User: The target is the bacterial UPF0102 protein CMH31_01340, and the binder is a nanobody.

Target sequence: MVKTHKQKTYDRGIWAEKYAAGYLVAKGYKILEERYKTQYGEIDLIIQKGNVIAFVEVKSRRSIDEALESITPKMRTRIGNAAQYYLSQNEEAIYCDLRFDVIAIKPPLFLAHLDNAWCLDA

Starting nanobody: QVQLQESGGGLVEAGGSLRLSCLGSGLTSSLIAMGWFRQAPGKEREFVASIFWSIGSINYADSVKGRFTISRDNAKNTVYLQMSSLKPEDTAVYYCAGLGKSFRIVWGQGTQVTVSS

Here is the predicted structure of the unmutated complex.
Amino acid sequence: MVKTHKQKTYDRGIWAEKYAAGYLVAKGYKILEERYKTQYGEIDLIIQKGNVIAFVEVKSRRSIDEALESITPKMRTRIGNAAQYYLSQNEEAIYCDLRFDVIAIKPPLFLAHLDNAWCLDA
Amino acid sequence: QVQLQESGGGLVEAGGSLRLSCLGSGLTSSLIAMGWFRQAPGKEREFVASIFWSIGSINYADSVKGRFTISRDNAKNTVYLQMSSLKPEDTAVYYCAGLGKSFRIVWGQGTQVTVSS
């Protein structure tokens, strides 16, 4: 069966997120949530290592700069709202150090991970 | 900076009611949520209730659902905890908490609630 353009784009997004999740596990992160969807927004990955919880956006890009440019202020607001919802449902997380990360990835050869890519009030 | 001041604690008989208040002062525009935690002697601090006003989310611990109500004064950065049908098990120091835009938490000093049997 030939996949449509939309289906191909969706499949590439899932692959990028799975690839990123595998990379993060190899770095010692625990995956708390994948494709965390709320009525307020969506987060690609929520991960934890030690006392740090990170809300991760995964972008199919060949550089961190391109990935950051593709994350608009509106997208940051929606991701932030989903993170607030996560905290409202997982109250123990408020004791952790919380951050927003970006992964730029183009399988199989390129992956870069930027910690603290933005702040909610920036 | 943000400061939180609790009030309204005290001694009450089982079945009674109390209303706790938490007044935020200082750079309160940086807050995105407020809530209540409590700590009984010899126990860990536990969640009671929260209000995230930017997303409109209100949450309660199972142990207090139906008995406690959190609310926010629209005028300003004051959050209340209306406690009804109080039980001896509710005896604790109640702490107000505020969550900033940077996802950092600020704590109040705490107010004692004692429920006599």

How does it sit?

Expert: Every structure and binding outcome here is a computed prediction, not a measurement. Numbering runs sequentially along each chain, without an antibody scheme.

The nanobody's CDR2 lies along the target helix bearing Q84, Y85, L87 and S88. From CDR3, F103 reaches a hydrophobic patch around target L98 and F100. Framework residues F37, F47 and W107 cover target E91, I94 and Y95. Each round mutates the parent, the best design so far.

User: The first round is I32V in CDR1 with F103I. I32 touches target Q84, while F103 contacts target F55, A83, Q84, L87, L98, F100 and L120. Might this make a weaker binder?

Expert: Yes, weaker by prediction. V32 still meets target Q84, but I103 loses target A83, Q84 and L120 while adding R99. Isoleucine may fill the patch less well than a ring, though I32V could contribute.

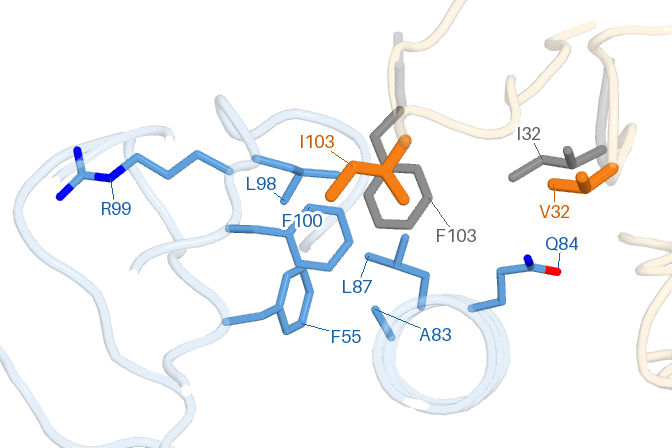
F103I and I32V near target Q84, L87 and F100, with old side chains gray, new ones orange and target residues blue. The close-ups each come from a single predicted structure, whose polar contacts are dashed; the text counts only contacts that most of the models share.

User: Next come F52D, I55R and F103L. Beside F103's patch, F52 rests on target Q84, L87 and S88, and I55 on target Y40, N81, Q84 and Y85. Do they reduce affinity?

Expert: Yes, predicted affinity falls sharply, and no reliable pose emerges. Burying charges where two hydrophobic residues sat is probably costly.

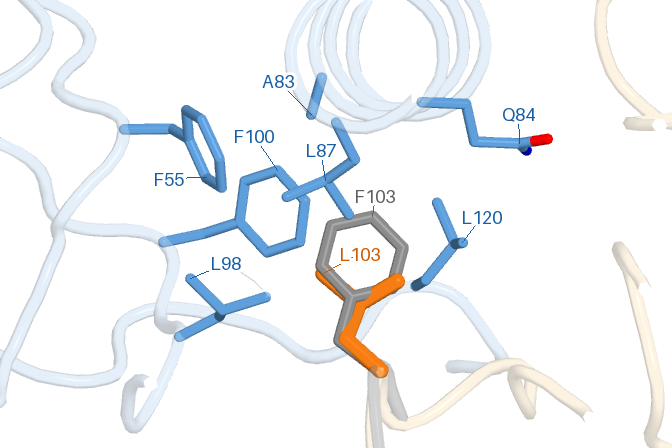
F103L overlaid on the parent's pose, near target L87, L98 and F100.

User: How does F52Y with F103Q fare, changing those same helix and patch contacts?

Expert: It fares better in the prediction and becomes the parent. Y52 keeps the same helix contacts. Q103 lies against target L98, F100, C119 and L120 and hydrogen-bonds to L120's backbone, as binder K101 now does too. Binder S57 loses its bond to target S88. The backbone bonds may explain the gain, but neither mutation is tested alone.

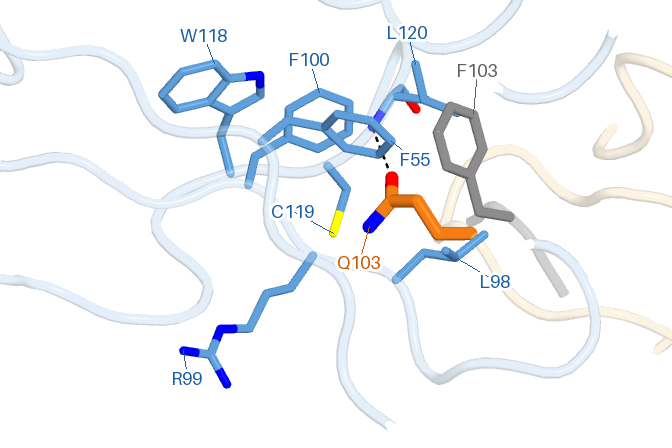
F103Q beside target L98, F100, C119 and L120.

User: Do Y52F, K101S and Q103F gain affinity? They restore both phenylalanines and replace K101, which bonds to target L120 and forms a salt bridge with target D121.

Expert: No, they reduce predicted affinity. The rings resume their original contacts and S101 still touches target D121, but the salt bridge and the bonds to target L120 disappear. Those polar links probably help this parent.

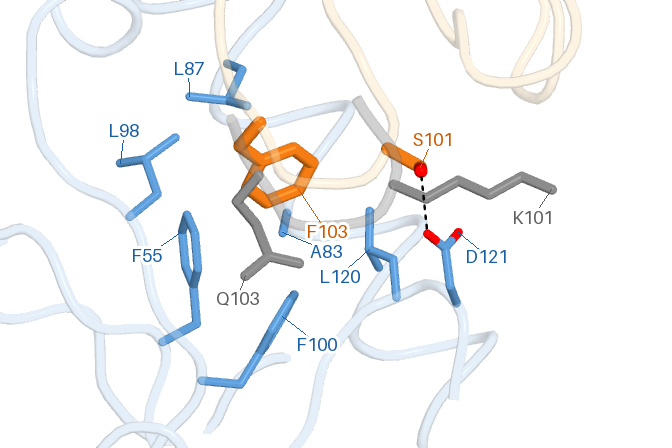
Q103F and K101S near target F100, L120 and D121.

User: How is binding affected by Y52L and G100M? Y52 covers target Q84, L87 and S88; binder G100 only grazes target L120.

Expert: Very negatively, in the model, with no trustworthy pose. Leucine may cover the helix less well than a flat ring, or methionine may crowd CDR3.

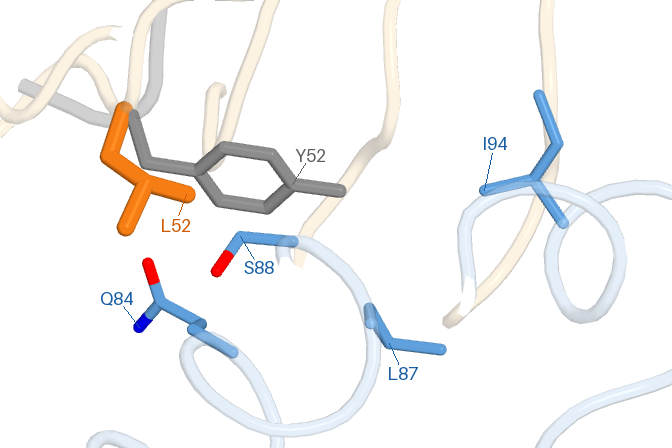
Y52L overlaid on the parent's pose, near target Q84, L87 and S88.

User: I wonder whether I32R with G100S weakens binding. I32 touches target Q84 and L120, and G100 has just that glancing contact.

Expert: Yes, it is predicted to be much weaker, and its placement is uncertain. A long, charged arginine may fit poorly in isoleucine's space.

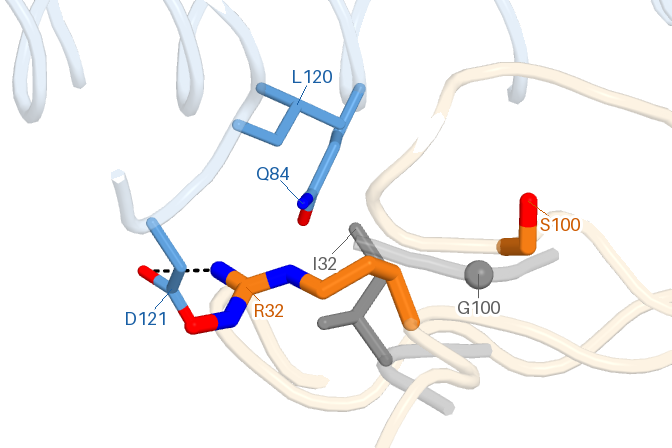
I32R and G100S near target Q84, L120 and D121.

User: Do Y52F, I55L, K101F and Q103F reduce affinity? Y52 and I55 line the target helix, while K101 and Q103 both bond to target L120.

Expert: Yes, computed affinity drops steeply, with no dependable pose. Phenylalanine cannot form K101's salt bridge or Q103's side-chain bond, so added hydrophobicity may be a poor trade.

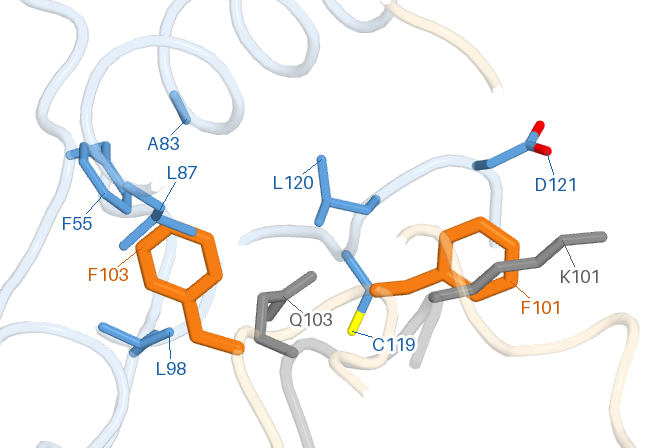
Q103F and K101F overlaid on the parent's pose, near target L98, L120 and D121.

User: How do Y52L, I55R and I105T compare with the parent? The first two positions meet the helix, and I105 in CDR3 touches target I94.

Expert: They fare far worse, and the prediction settles on no clear pose. Losing the ring at 52 while putting a charge at 55 plausibly disrupts CDR2's packing.

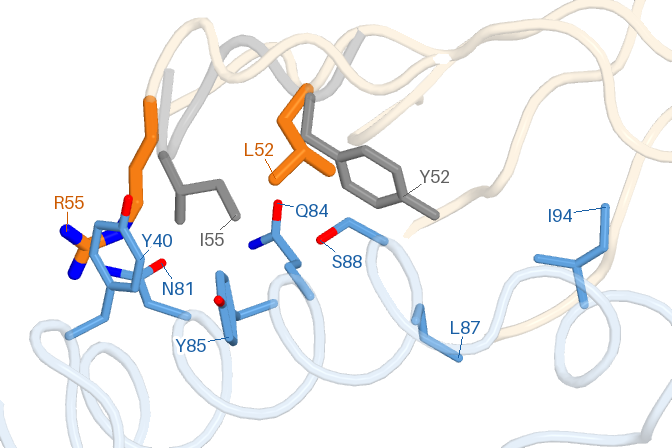
I55R and Y52L overlaid on the parent's pose, near target Y40, Q84 and Y85.

User: Are Y52L, I55P and G100M a gain? Besides the helix contacts and the brush with target L120, this involves I55's backbone hydrogen bond to target Y40.

Expert: No, predicted affinity is greatly reduced, with no credible pose. Proline may distort CDR2, but the other two mutations already do this badly without it.

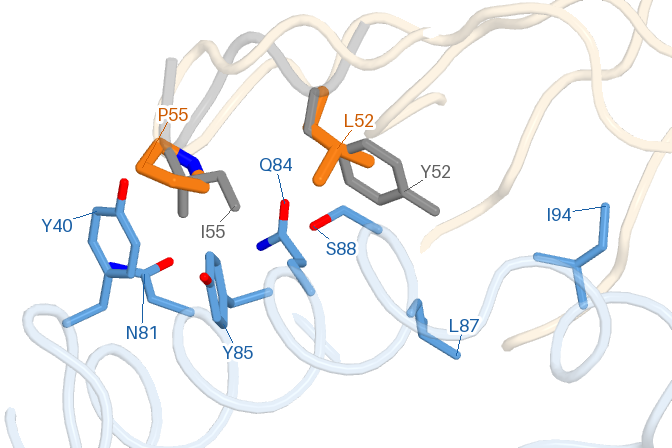
Y52L and I55P overlaid on the parent's pose, near target Y40, Y85 and L87.

User: What do I32V, Y52H, G100E and S102T do to binding? I32 and Y52 share target Q84; G100 and S102 skim target L120 and C119, respectively.

Expert: The predicted effect is strongly negative, and the pose is unresolved. Histidine is smaller and more polar than tyrosine, and glutamate might repel target D121, but the causes cannot be separated.

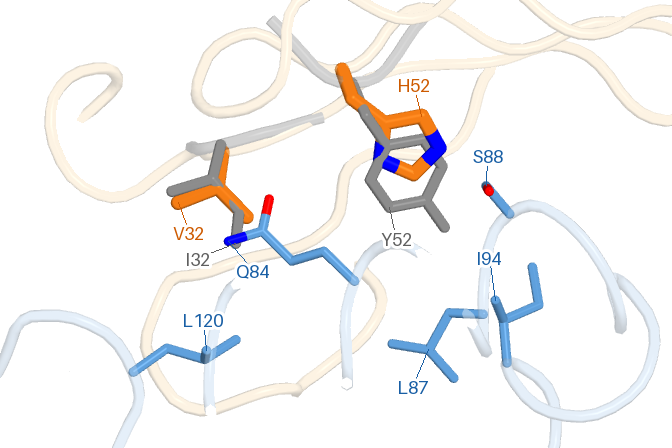
Y52H and I32V overlaid on the parent's pose, near target Q84, L87 and L120.

User: Might I32S, S54G, S57T and S102E make a weaker binder? I32 contacts target Q84 and L120, S54 hydrogen-bonds to that Q84, and S57 and S102 lightly touch target S88 and C119.

Expert: Yes, far weaker by prediction, with no convincing pose. Shrinking both 32 and 54 may leave target Q84 poorly supported.

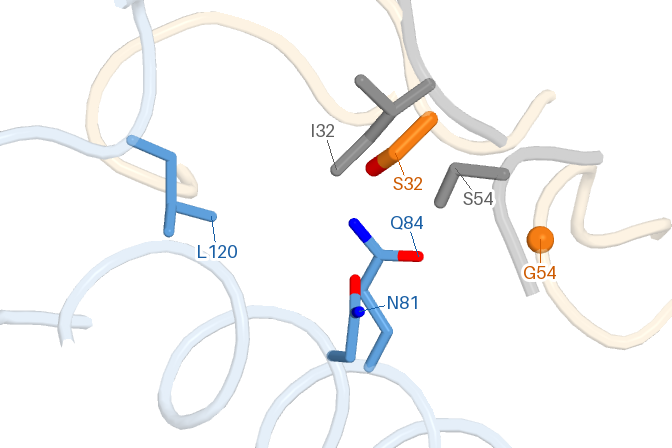
I32S and S54G near target N81, Q84 and L120.

User: Do I55S and S102L reduce affinity? I55 nestles among target Y40, N81, Q84 and Y85, while S102 hardly reaches target C119.

Expert: Yes, expected affinity falls greatly, and no firm pose remains. Serine probably cannot replace isoleucine's packing against the tyrosines, though S102L may also hurt.

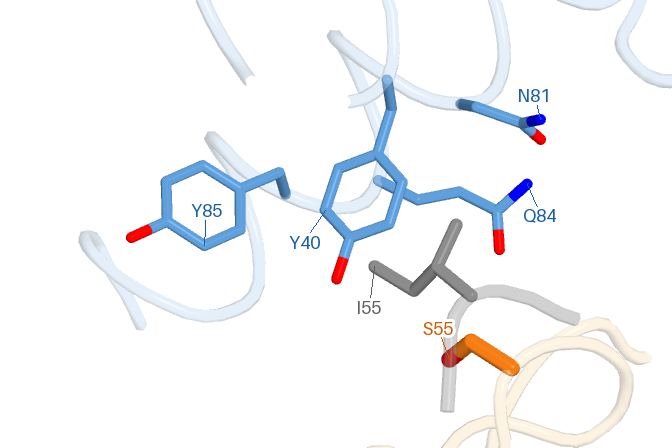
I55S overlaid on the parent's pose, near target Y40, N81, Q84 and Y85.

User: How do Y52M, S54H, I55V and N59A fare? All are in CDR2: the first three positions contact target Q84, and N59 hydrogen-bonds to target Q89.

Expert: Far worse in the model, without a reliable pose. Losing a ring, trimming I55 and removing a hydrogen bond together may loosen the loop's hold.

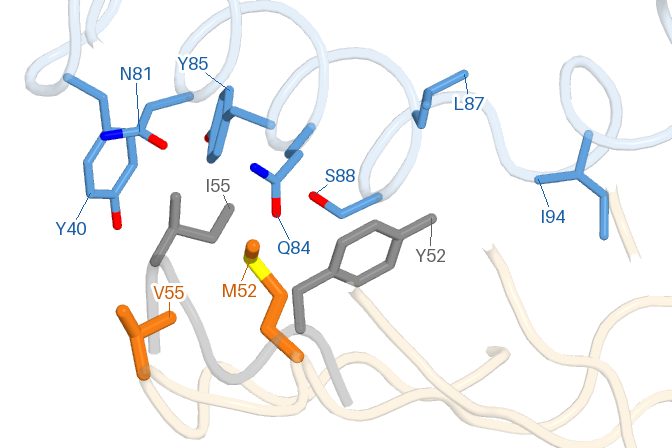
Y52M and I55V overlaid on the parent's pose, near target Q84, Y85 and L87.

User: Do N59S, L99Y, K101R and I105T gain affinity? N59 bonds to target Q89, L99 grazes target L87 and L98, K101 pairs with target D121, and I105 meets target I94.

Expert: No, predicted affinity drops heavily, and the pose is uncertain. Arginine keeps the charge, so tyrosine's bulk or threonine's polarity may matter more, but no contacts are available to tell.

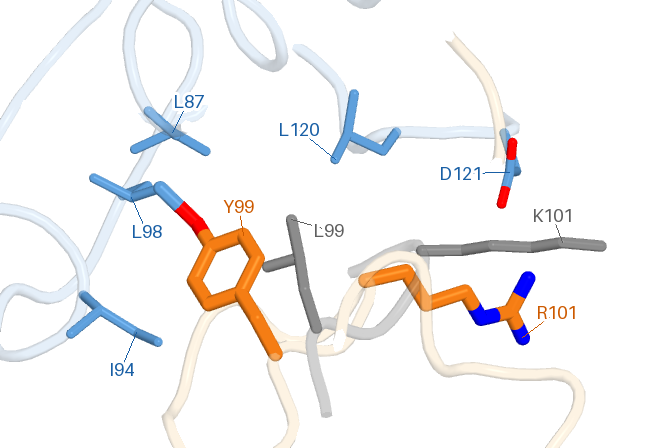
K101R and L99Y near target L87, L98 and D121.

User: How is binding affected by S54N, S57V and I105A? S54 bonds to target Q84, S57 scarcely touches target S88, and I105 rests on target I94.

Expert: Positively, by prediction, and this becomes the parent. N54 only brushes target Q84, but V57 packs against target Y85, and A105 still reaches target I94. Binder N59 switches from target Q89 to S88's backbone. Binder Q103 gains a backbone bond with target L98, while K101 loses its own with target L120. Valine's nonpolar contact and the resettled CDR3 may both help.

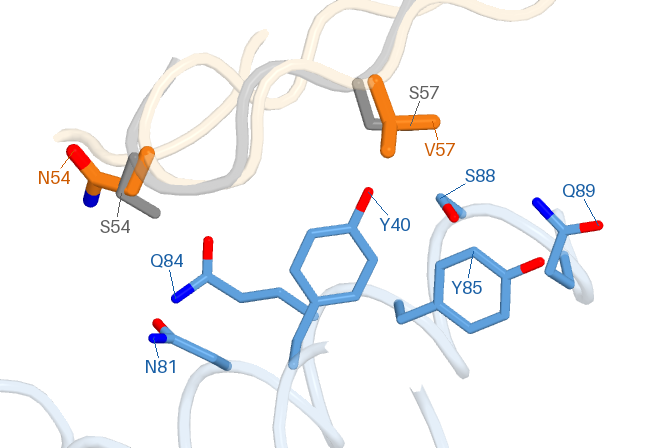
S57V and S54N near target Q84, Y85 and S88.

User: Could I32V, I55M and G100L weaken this parent? I32 touches target Q84, I55 packs on the helix and bonds to target Y40, and G100 skims target L120.

Expert: Yes, the predicted weakening is large. V32 keeps its contact, M55 loses target N81 and the Y40 bond, and L100 finds no steady partner. CDR3 also loses contacts with target L98 and binder R104's salt bridge to target D97, suggesting that leucine displaces the loop.

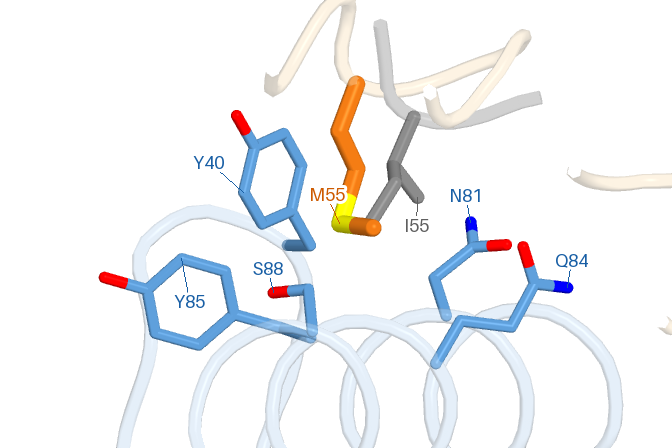
I55M near target Y40, N81, Q84 and Y85.

User: Do I32S, V57H and N59H reduce affinity? The old residues meet target Q84, Y85 and the backbone of S88, respectively.

Expert: Yes, computed affinity decreases greatly. H57 bonds to target Q89, and H59 to target S88 and E91, yet packing suffers: position 57 leaves target Y85, S32 hardly reaches target Q84, and binder Q103 loses target F100. The new hydrogen bonds apparently cannot compensate.

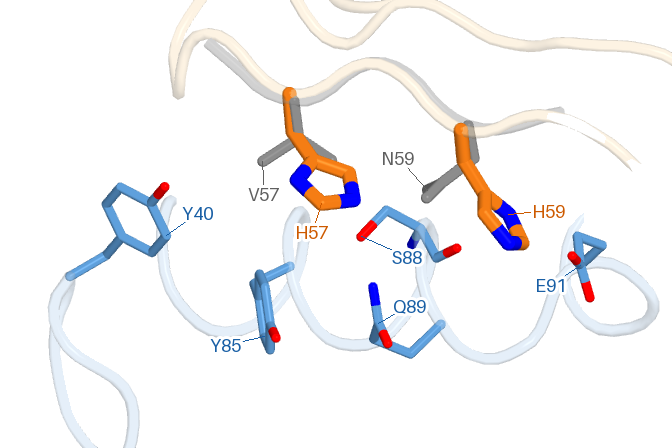
V57H and N59H near target Y85, S88, Q89 and E91.

User: How do N59K, G100S, Q103Y and R104K fare? N59 bonds to target S88, G100 grazes target L120, Q103 bonds to the backbones of target L98 and L120, and R104 pairs with target D97.

Expert: Better, as predicted, giving a new parent. K59 forms a salt bridge with target E91. Y103 packs against target Q84, L87, L98 and F100 and hydrogen-bonds to Q84 and G80's backbone. S100 and K104 have no steady contacts, and binder I55 loses its bond to target Y40. The charge pair and a ring that also hydrogen-bonds are plausible contributors, though neither is isolated.

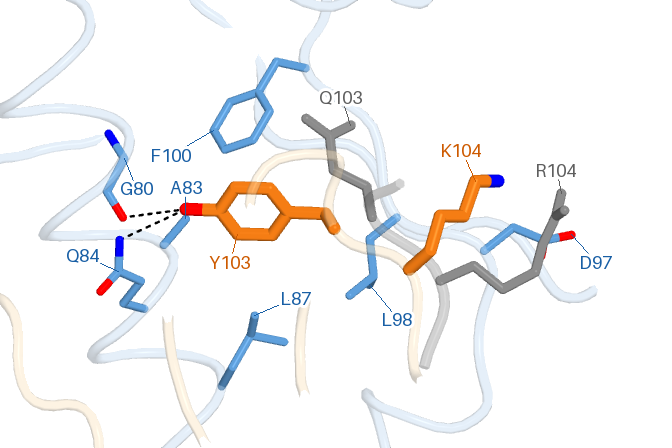
Q103Y and R104K near target G80, Q84, D97 and F100.

User: Is Y103Q with A105P a gain? It replaces that ring in the patch and the alanine touching target I94.

Expert: No, predicted affinity is about unchanged, so the parent stays. Q103 recovers its backbone bonds to target L98 and L120, P105 meets target Y95 and C96, and binder K104 pairs with target D97. The two CDR3 arrangements seem comparably good.

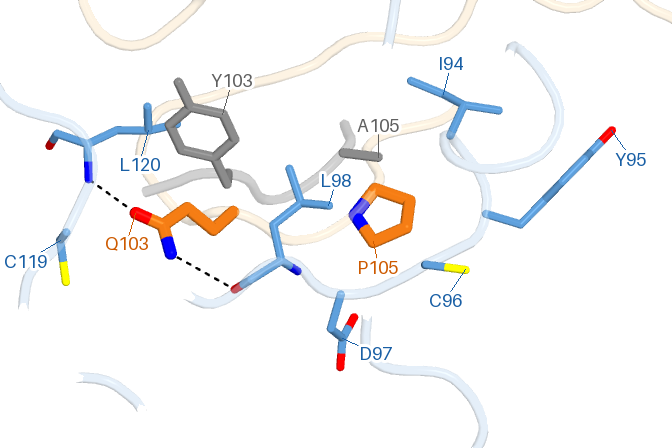
Y103Q and A105P near target Y95, C96, L98 and L120.

User: Which design is best overall?

Expert: The one carrying F52Y, S54N, S57V, N59K, G100S, F103Y, R104K and I105A. It is predicted to bind far better than the start, with a confidently modelled interface.

Final sequence: QVQLQESGGGLVEAGGSLRLSCLGSGLTSSLIAMGWFRQAPGKEREFVASIYWNIGVIKYADSVKGRFTISRDNAKNTVYLQMSSLKPEDTAVYYCAGLSKSYKAVWGQGTQVTVSS

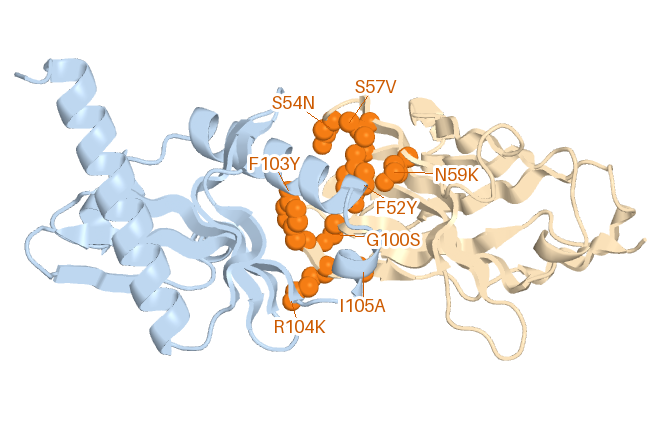
The final complex, with the target pale blue, the binder pale orange and side chains that differ from the start as orange spheres.

User: What does this target want from a binder?

Expert: The predictions favor close packing along the target's Q84 to S88 stretch and nearby Y40, using an aromatic ring at binder 52, isoleucine at 32 and 55, and valine at 57. Lysine at 59 complements target E91. At 103, they favor a side chain that both packs and hydrogen-bonds near target L98 and F100, such as tyrosine or glutamine. Binder F37, F47 and W107 cover target E91, I94 and Y95, and alanine suffices at 105.

They disfavor replacing I32 or I55, losing the six-membered ring at 52, putting anything bulky at 100, and trading packing for surface hydrogen bonds. Because mutations always come in groups here, each preference is an inference.